Antibody Fv variants against Immunity protein 74

The target is Immunity protein 74 from Bacteroidota.

Target sequence: MKVEYSILTPSTMKIIVDNKKEMYIQGEGTTEPKFYADIDSIKNWEPPYEQEPITENEKKEIISSIEKASKKGKIPIIFD

Starting Fv, numbered sequentially along each chain: VH: QITLKESGPTLVKPTQTLTLTCTFSGFSLTTPLWEGSWIRQPPGKALEWLASITRLDNKFYNPSLKSRLTVTKDTSKNQVVLTMTNMDPVDTATYYCARVDYRGVDYWGQGTLVTVSS VL: DIQMTQSPSSLSTSVGDRVTITCRASQDFNIAVAWYQQKPGKAPKLLIYDNSKLQSGVASRFSGSGSGTDFTFTISSLQPEDVATYFCQQFSWRTETFGQGTKLEIK

Computed backbone of the complex, before any changes:
Amino acid sequence: MKVEYSILTPSTMKIIVDNKKEMYIQGEGTTEPKFYADIDSIKNWEPPYEQEPITENEKKEIISSIEKASKKGKIPIIFD
Amino acid sequence: QITLKESGPTLVKPTQTLTLTCTFSGFSLTTPLWEGSWIRQPPGKALEWLASITRLDNKFYNPSLKSRLTVTKDTSKNQVVLTMTNMDPVDTATYYCARVDYRGVDYWGQGTLVTVSS
Amino acid sequence: DIQMTQSPSSLSTSVGDRVTITCRASQDFNIAVAWYQQKPGKAPKLLIYDNSKLQSGVASRFSGSGSGTDFTFTISSLQPEDVATYFCQQFSWRTETFGQGTKLEIK
């Protein structure tokens, strides 16, 4: 699974999986800086994949991949 | 159905402090996944972002103007407020309040022209 | 900080022509752009978001493309009601940055 992300606004992160499935999740950027991503906003893929469920295993892999990648970046991502 | 309306003075004198209020209708400031922004546009010129505030009260300012700007919100009145100190004639512009979501600025107020003149 | 350099600053062309406007970001970081239409005396209107996604209710003759630092807005066939100023915008988590605008007129 290839996971990419970007922080679009102070309250929104975009996630792309395998260069095709996308989702927008809720969070909150702070001036520390950190981005606190809301685990419960991980719900649905964007069209055309909105009918595919996000499995518990996919959710765990997405979270782990992003948290690890962000430790080396400018803005740590913390899912809670 | 969502509307934003700016209110405040339309004429201020140099050195005075400007206070503008944005009132939201059809949208509660308790709603997740939004931010409120203030953006100005001098006549015939480009848009310039001033400040933003999130639902959780995180605040962000244009670095070139940060020392002059304060943004706050009053959730009970459904309002976002901008204060800008030490006004100068070059600050004459139309001031917009805006709602930002994941797409960008999806709702703008009608704008209010603020003239700074002796 | 991210700066957006928009070109051209003005453009005069004919109904039915293809219109192309570009924005260049100063850095390739968190680069997604939105495009806005602003008619005189009015607030801007969102047309394109996330580089290429069409906002609901916006005509299909409007499109966006690009990635990295170079972004393009296109009107496939100019209509009389498209006379306006067009702006690109980039968000980052800490700032909002607009291009200087492109004034579009009909010959």
């Amino acid at each position: 699974m290839k996971v990419e992300y970007s922080i679009l606004t102070p309250s929104t992160m975009k996630i792309i999986v395998d260069n095709k499935k996308e989702m927008y999740i809720q969070g909150e950027g702070t001036t520390e800086p950190k981005f606190y991503a809301d685990i419960d906003s991980i719900k649905n893929w964007e069209p055309p994949y909105e009918q595919e469920p996000i499995t518990e295993n996919e959710k765990k892999e997405i979270i782990s991949s992003i948290e690890k990648a962000s430790k080396k970046g400018k803005i740590p991502i913390i899912f809670d | 159905q969502i509307t934003l309306k700016e209110s405040g003075p339309t004429l201020v004198k140099p050195t005075q402090t400007l206070t503008l209020t944005c009132t939201f209708s059809g949208f509660s400031l308790t709603t997740p996944l939004w931010e409120g922004s203030w953006i100005r546009q001098p006549p015939g010129k480009a848009l310039e972002w001033l400040a933003s505030i999130t639902r959780l009260d995180n605040k962000f300012y244009n670095p070139s103007l940060k020392s002059r700007l304060t943004v706050t919100k009053d959730t009970s009145k459904n309002q976002v407020v901008l204060t800008m100190t030490n006004m100068d004639p070059v600050d004459t512009a139309t001031y917009y309040c805006a709602r930002v979501d994941y797409r960008g600025v999806d709702y703008w107020g009608q704008g209010t022209l603020v003239t700074v003149s002796s | 900080d991210i700066q957006m350099t928009q070109s051209p600053s003005s453009l005069s062309t004919s109904v039915g022509d293809r219109v192309t406007i570009t924005c260049r970001a100063s850095q390739d970081f968190n680069i997604a752009v939105a495009w806005y239409q602003q008619k005189p005396g009015k607030a801007p209107k969102l047309l394109i978001y996330d580089n290429s996604k069409l906002q609901s209710g916006v005509a299909s003759r409007f499109s966006g493309s690009g990635s990295g630092t170079d972004f393009t807005f296109t009107i496939s066939s100019l209509q009389p009601e498209d006379v306006a100023t067009y702006f690109c915008q980039q968000f980052s988590w800490r700032t909002e940055t607009f291009g200087q605008g492109t004034k579009l007129e009909i010959k």

All structures and binding outcomes here are predicted by computation rather than measured.

1. Is heavy-chain E35R/Y102L likely to harm binding relative to the starting Fv, which serves as the baseline? Prediction: Yes, likely harmful, so the baseline stays. Heavy-chain Glu35 originally rests against target Pro10, and heavy-chain Tyr102 against target Thr12 and Tyr24. The variant cannot be placed reliably on the target. The charge reversal, the loss of the aromatic ring, or both could be responsible.

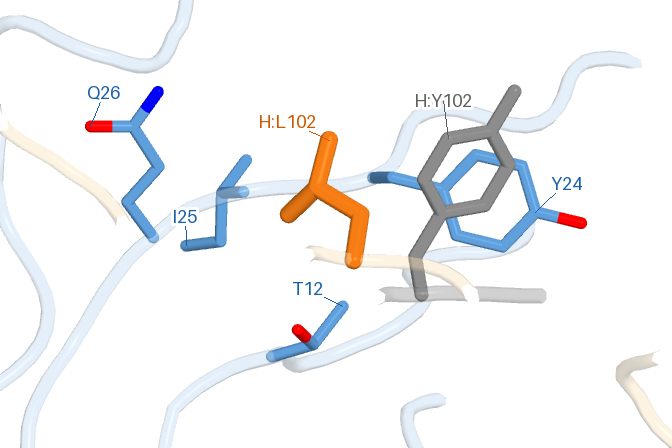
Heavy-chain Y102L, with the old side chain gray, the new one orange, and target Thr12, Tyr24, Ile25 and Gln26 blue. In every panel, a dashed line is a polar contact in that particular model; the text counts only contacts that most of the models share.

2. How does heavy-chain T54H with light-chain W93L bind compared with the baseline? Prediction: About as well, and neither swap is kept. Heavy-chain His54 gives up threonine's hydrogen bond to target Glu28 and only grazes Ser11 and Gln26. Light-chain Leu93 retains tryptophan's contacts with target Gly29, Pro33 and Ile75 but loses Ile7 and Thr30. Either the lost contacts matter little or the swaps offset each other.

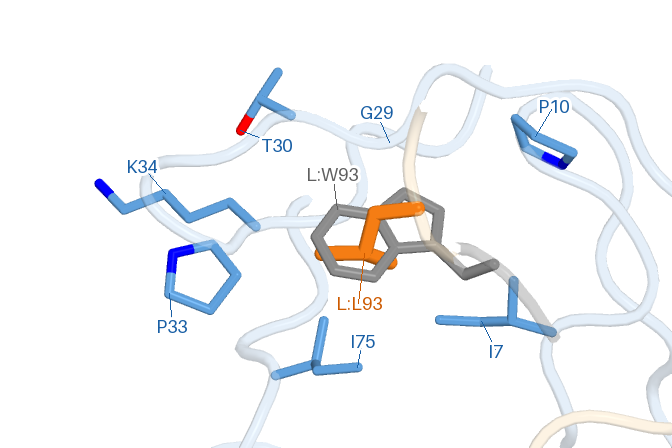
Light-chain W93L among target Ile7, Gly29, Thr30, Pro33 and Ile75.

3. Does heavy-chain Y102L with light-chain N30Y favour binding or disfavour it? Prediction: It disfavours it, and the baseline stands. Light-chain Asn30, which only brushes target Ser6 and Ile7, becomes much bulkier, while the heavy chain loses its ring against target Thr12 and Tyr24. No dependable bound structure emerges. Y102L, shared with design 1, is a plausible cause, though neither design isolates it.

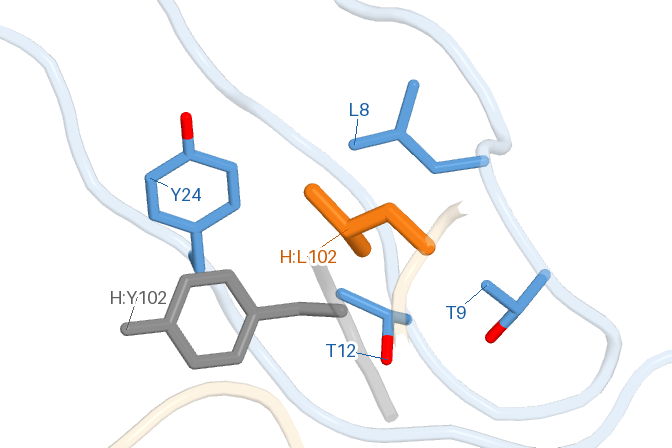
Heavy-chain Y102L beside target Leu8, Thr9, Thr12 and Tyr24.

4. Does heavy-chain L56N reduce affinity for the target? Prediction: No, affinity seems steady, and leucine stays. Both side chains lie against target Glu28 from this CDR-H2 position. They are similar in size but differ in polarity, suggesting that the contact does not depend on a hydrophobic residue.

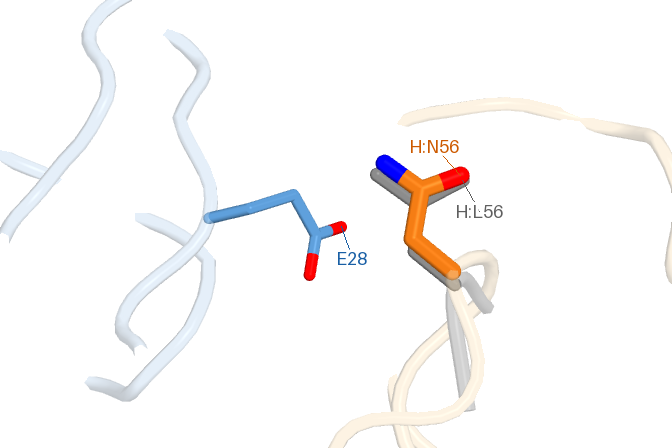
Heavy-chain L56N next to target Glu28.

5. Is light-chain D50M likely to harm binding? Prediction: Yes, likely harmful, so the swap is dropped. In CDR-L2, Asp50 forms a salt bridge with target Lys14 and a hydrogen bond to Tyr24, despite the target's negatively charged Glu22 nearby. The variant's contacts are uncertain, but methionine is uncharged and a poor hydrogen-bond partner, so it probably replaces neither interaction.

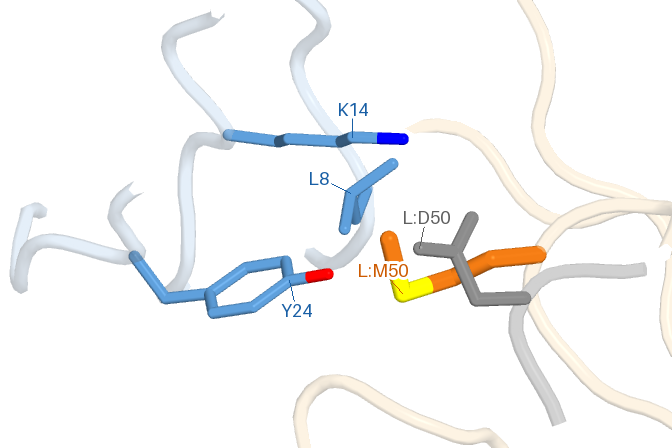
Light-chain D50M beside target Leu8, Lys14 and Tyr24.

6. How does heavy-chain E35M with light-chain F91Q bind compared with the baseline? Prediction: More weakly, and the baseline is unchanged. The swaps remove an acidic group beside target Pro10 and replace the ring resting on target Thr9 with a polar amide. The modelled complex is too uncertain to show which change matters.

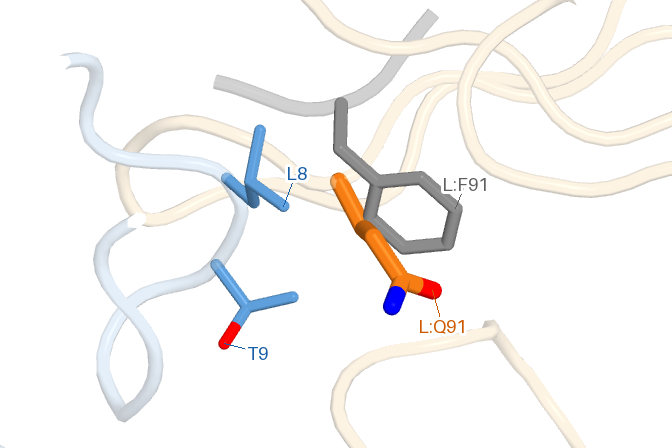
Light-chain F91Q near target Leu8 and Thr9.

7. Does light-chain D50Y favour binding or disfavour it? Prediction: It disfavours it, so aspartate remains. No reliable placement is found for the variant. Tyrosine can form hydrogen bonds, but it is far larger than aspartate and cannot make the salt bridge to target Lys14. As with methionine, lost charge and added bulk are likely explanations.

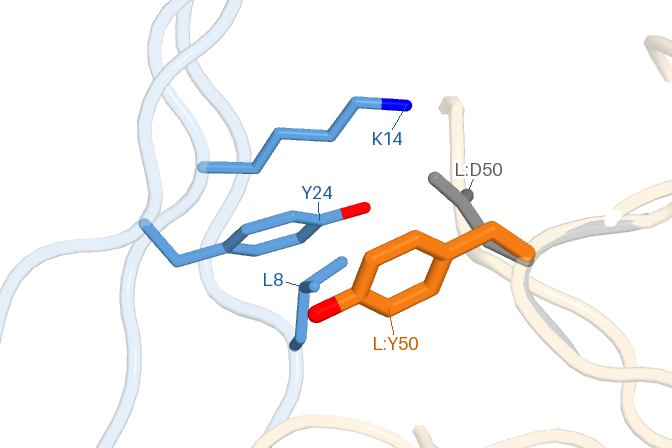
Light-chain D50Y superimposed on the earlier design's complex, with target Leu8, Lys14 and Tyr24.

8. Does heavy-chain T54A with light-chain F91N reduce affinity? Prediction: Yes, affinity seems to decrease, and both swaps are left behind. Alanine lacks the hydroxyl that heavy-chain Thr54 offers target Glu28, and asparagine lacks the broad surface that light-chain Phe91 sets against target Thr9. Without a trustworthy bound structure or separate swaps, neither loss can be singled out.

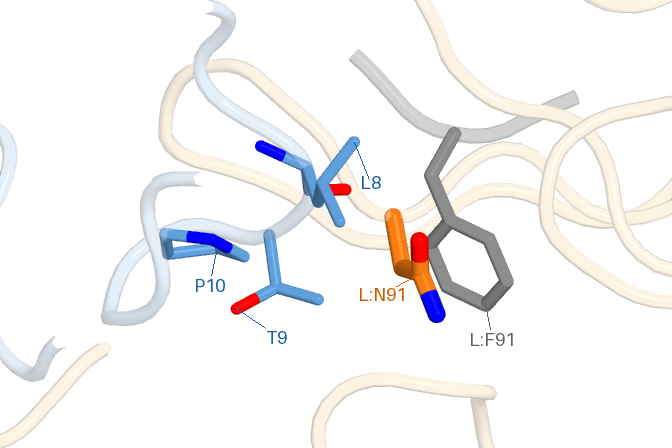
Light-chain F91N beside target Leu8, Thr9 and Pro10.

9. Is light-chain W93D likely to harm binding? Prediction: No, likely beneficial, and this design becomes the baseline. In CDR-L3, Trp93 covers target Ile7, Gly29, Thr30, Pro33 and Ile75, whereas aspartate makes no consistent contact. However, heavy-chain Glu35 gains hydrogen bonds to the side chain and backbone of target Ser11. Vacating the patch, which leucine still partly occupies in design 2, may let the Fv settle more favourably.

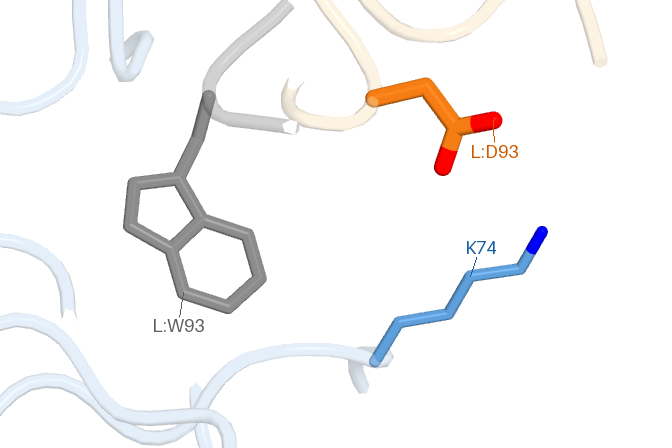
Light-chain W93D near target Lys74, with the old binder superimposed on the new complex.

10. How does the light-chain D50W variant bind compared with the baseline? Prediction: Far more weakly, so the swap is rejected. Light-chain Asp50 lies against target Lys14, pairs with its charge and hydrogen-bonds to target Tyr24. With tryptophan, the binding arrangement is unresolved. Together with methionine and tyrosine, this suggests that large uncharged residues suit the site poorly.

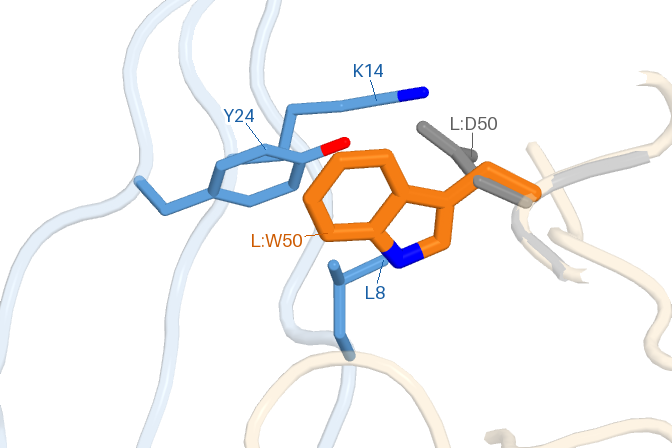
Light-chain D50W overlaid on the earlier design's complex, with target Leu8, Lys14 and Tyr24.

11. Does light-chain R94F favour binding or disfavour it? Prediction: It favours it strongly, and the swap joins the baseline. Light-chain Arg94 leans on target Pro33 and Ile75. Phenylalanine keeps the Ile75 contact and reaches target Ile7, Pro10, Gly29, Lys34 and Phe35. This largely nonpolar patch probably accommodates an aromatic ring better than a charged group, which is costly to bury.

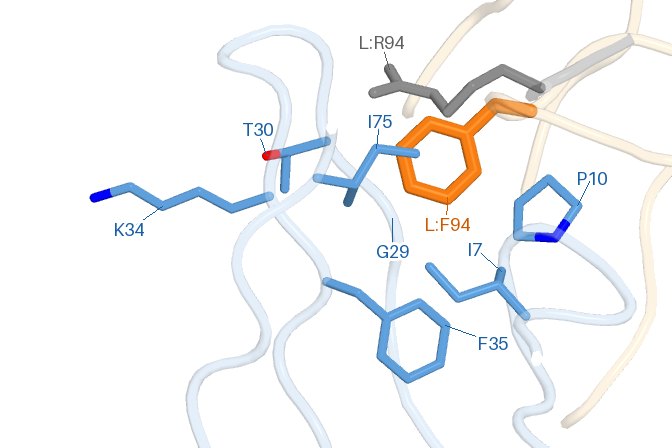
Light-chain R94F among target Ile7, Pro10, Gly29, Lys34, Phe35 and Ile75.

12. Does light-chain K53L reduce affinity? Prediction: Yes, affinity seems to decrease, so lysine stays. Light-chain Lys53 makes a salt bridge with target Glu22 and a hydrogen bond to Tyr24, while leucine merely skims that tyrosine. Light-chain Asn30 also loses its hydrogen bond to the backbone of target Tyr5. The missing polar interactions plausibly explain the decline.

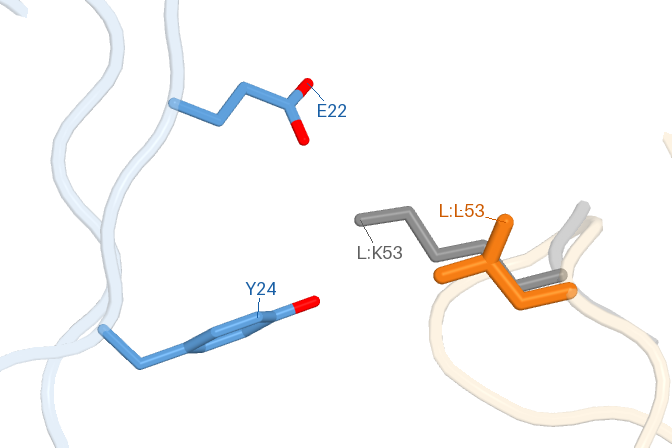
Light-chain K53L beside target Glu22 and Tyr24.

13. Is heavy-chain W34I likely to harm binding? Prediction: No, likely neutral, and the baseline stands. Tryptophan and isoleucine each make only glancing contact with target Ser11, so the large ring seems to contribute little there. The backbone of heavy-chain Leu33 gains a hydrogen bond to that serine without evident benefit.

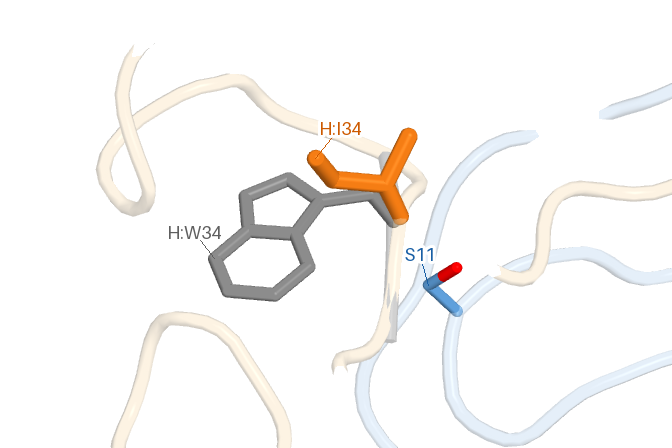
Heavy-chain W34I next to target Ser11.

14. How does heavy-chain Y102I with light-chain N30H bind compared with the baseline? Prediction: More weakly, and neither swap is kept. Heavy-chain Ile102 still meets target Thr12 and Tyr24. Light-chain His30 preserves the hydrogen bond to the backbone of target Tyr5 and adds contact with Ser6, while heavy-chain Val100 now touches target Thr9. These contacts do not explain the result, although the lost ring at heavy-chain position 102 recalls designs 1 and 3.

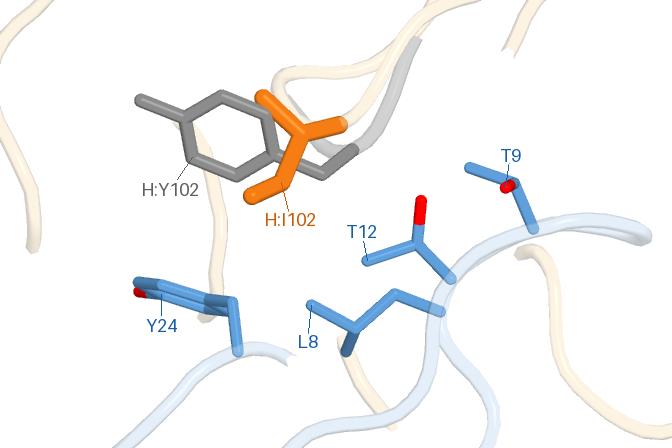
Heavy-chain Y102I beside target Leu8, Thr9, Thr12 and Tyr24.

15. Does light-chain A32Y/F91S favour binding or disfavour it? Prediction: Neither, it seems, so the baseline is unchanged. Light-chain Ser91 trades phenylalanine's packing against target Leu8, Thr9 and Pro10 for a hydrogen bond to the Leu8 backbone. Light-chain Tyr32 spreads over target Ser6, Leu8 and Lys14, where alanine scarcely reaches Leu8. The ring gained may compensate for the ring lost.

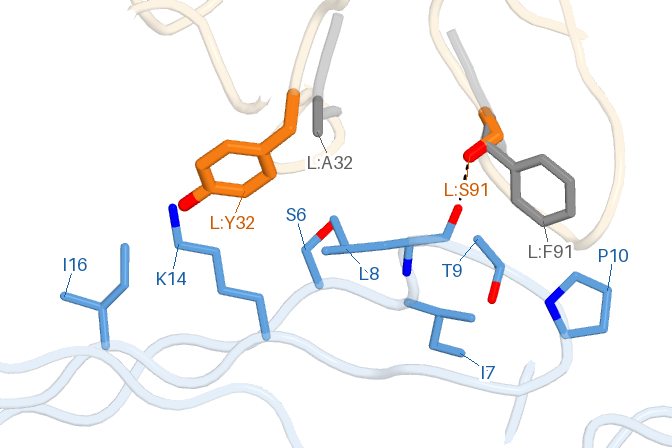
Light-chain A32Y/F91S with target Ser6, Leu8, Thr9, Pro10 and Lys14.

16. Does heavy-chain L33G with light-chain F91L reduce affinity? Prediction: No, affinity seems to increase, and both swaps enter the baseline. Heavy-chain Gly33 gives up leucine's packing against target Gln26, only brushing it, Ser11 and Thr12. Light-chain Leu91 just grazes target Leu8, where phenylalanine covers Leu8 through Pro10. Elsewhere, the heavy-chain Trp34 backbone gains a hydrogen bond to target Ser11, heavy-chain Asn58 meets target Gly29, and light-chain Asp50 presses against target Tyr24. Heavy-chain Glu35 and light-chain Asn30 lose their bonds to the target backbone. Smaller side chains may allow a better overall fit, but neither swap can be credited alone.

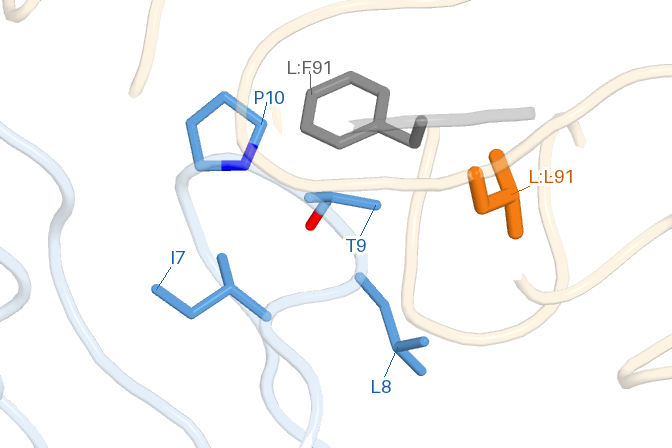
Light-chain F91L alongside target Ile7, Leu8, Thr9 and Pro10.

17. Is light-chain I31G/E96T likely to harm binding? Prediction: No, likely beneficial, and the pair is carried forward. Neither original residue contacts the target consistently, nor does light-chain Thr96, while light-chain Gly31 lightly touches target Ser6 and Leu8. Light-chain Asn30, however, regains its bond to the target Tyr5 backbone and both packs against and hydrogen-bonds to Ser6. Light-chain Asp93 loses a salt bridge that it makes with target Lys74 in the baseline. Glycine may help CDR-L1 approach the target strand, though removing glutamate's charge could also matter.

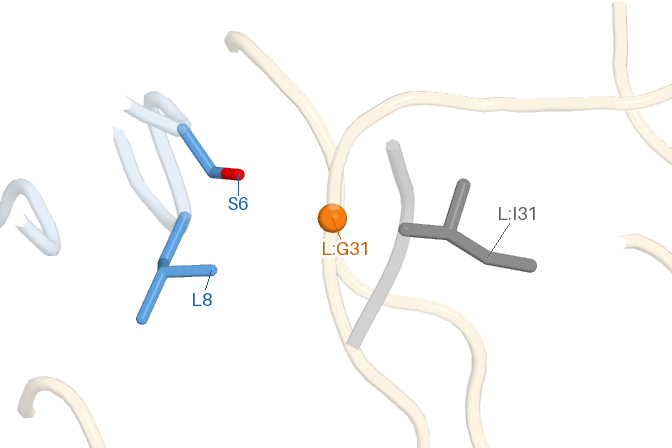
Light-chain I31G near target Ser6 and Leu8.

18. How does the heavy-chain Y102F variant bind compared with the baseline? Prediction: Much as the baseline does, and tyrosine is retained. Both rings sit against target Thr12 and Tyr24, so the hydroxyl appears dispensable. The poorer designs carrying leucine or isoleucine here are consistent with a preference for a ring, although each includes another swap.

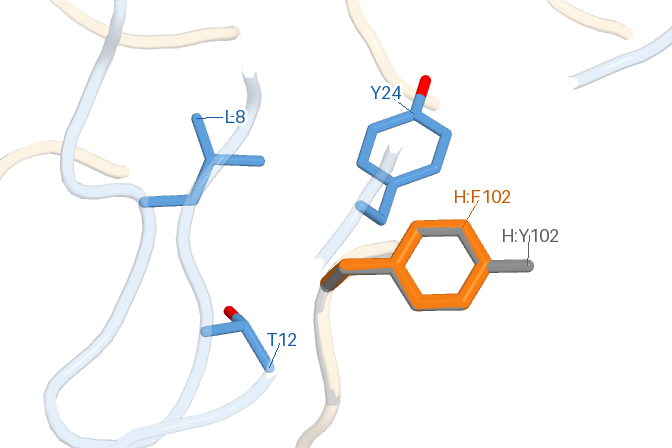
Heavy-chain Y102F beside target Leu8, Thr12 and Tyr24.

Design 17 is the best overall and is predicted to bind far better than the starting Fv, with a confidently modelled interface. It carries heavy-chain L33G and light-chain I31G/F91L/W93D/R94F/E96T.

Final sequence: VH: QITLKESGPTLVKPTQTLTLTCTFSGFSLTTPGWEGSWIRQPPGKALEWLASITRLDNKFYNPSLKSRLTVTKDTSKNQVVLTMTNMDPVDTATYYCARVDYRGVDYWGQGTLVTVSS VL: DIQMTQSPSSLSTSVGDRVTITCRASQDFNGAVAWYQQKPGKAPKLLIYDNSKLQSGVASRFSGSGSGTDFTFTISSLQPEDVATYFCQQLSDFTTTFGQGTKLEIK

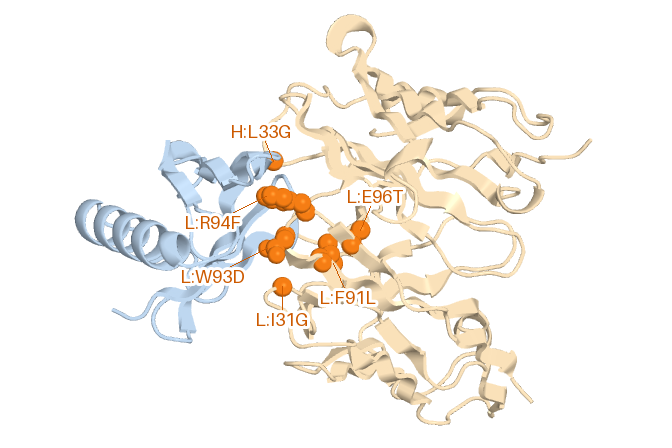
The whole final complex, with the target pale blue, the binder pale orange, and side chains that differ from the start as orange spheres.

What does this target want from a binder? The predictions favour a hydrophobic ring at light-chain position 94, set against target Ile7, Pro10, Gly29, Phe35 and Ile75. They also favour complementary charges: light-chain Asp50 facing target Lys14 and light-chain Lys53 facing target Glu22, both hydrogen-bonded to target Tyr24. At heavy-chain position 102, either tyrosine or phenylalanine suits target Thr12 and Tyr24.

Polar groups support these contacts in the final model, though their individual value is less certain. Heavy-chain Glu35 hydrogen-bonds to target Thr9 and Ser11, heavy-chain Thr54 and Asn58 to target Glu28, and light-chain Asn30 to target Tyr5 and Ser6. The backbones of light-chain Ser92 and Asp93 pair with the target strand at Leu8 and Ile7. Heavy-chain Phe60 adds aromatic packing over target Pro10 and Gly29 through Thr31.

Elsewhere, the predictions lean toward less bulk: aspartate over tryptophan at light-chain position 93 and, on the evidence of paired swaps only, glycine at heavy-chain 33 and light-chain 31, leucine at light-chain 91 and threonine at light-chain 96. They argue against large uncharged residues at light-chain 50, leucine at light-chain 53, arginine at light-chain 94 and, more tentatively, aliphatic side chains at heavy-chain 102.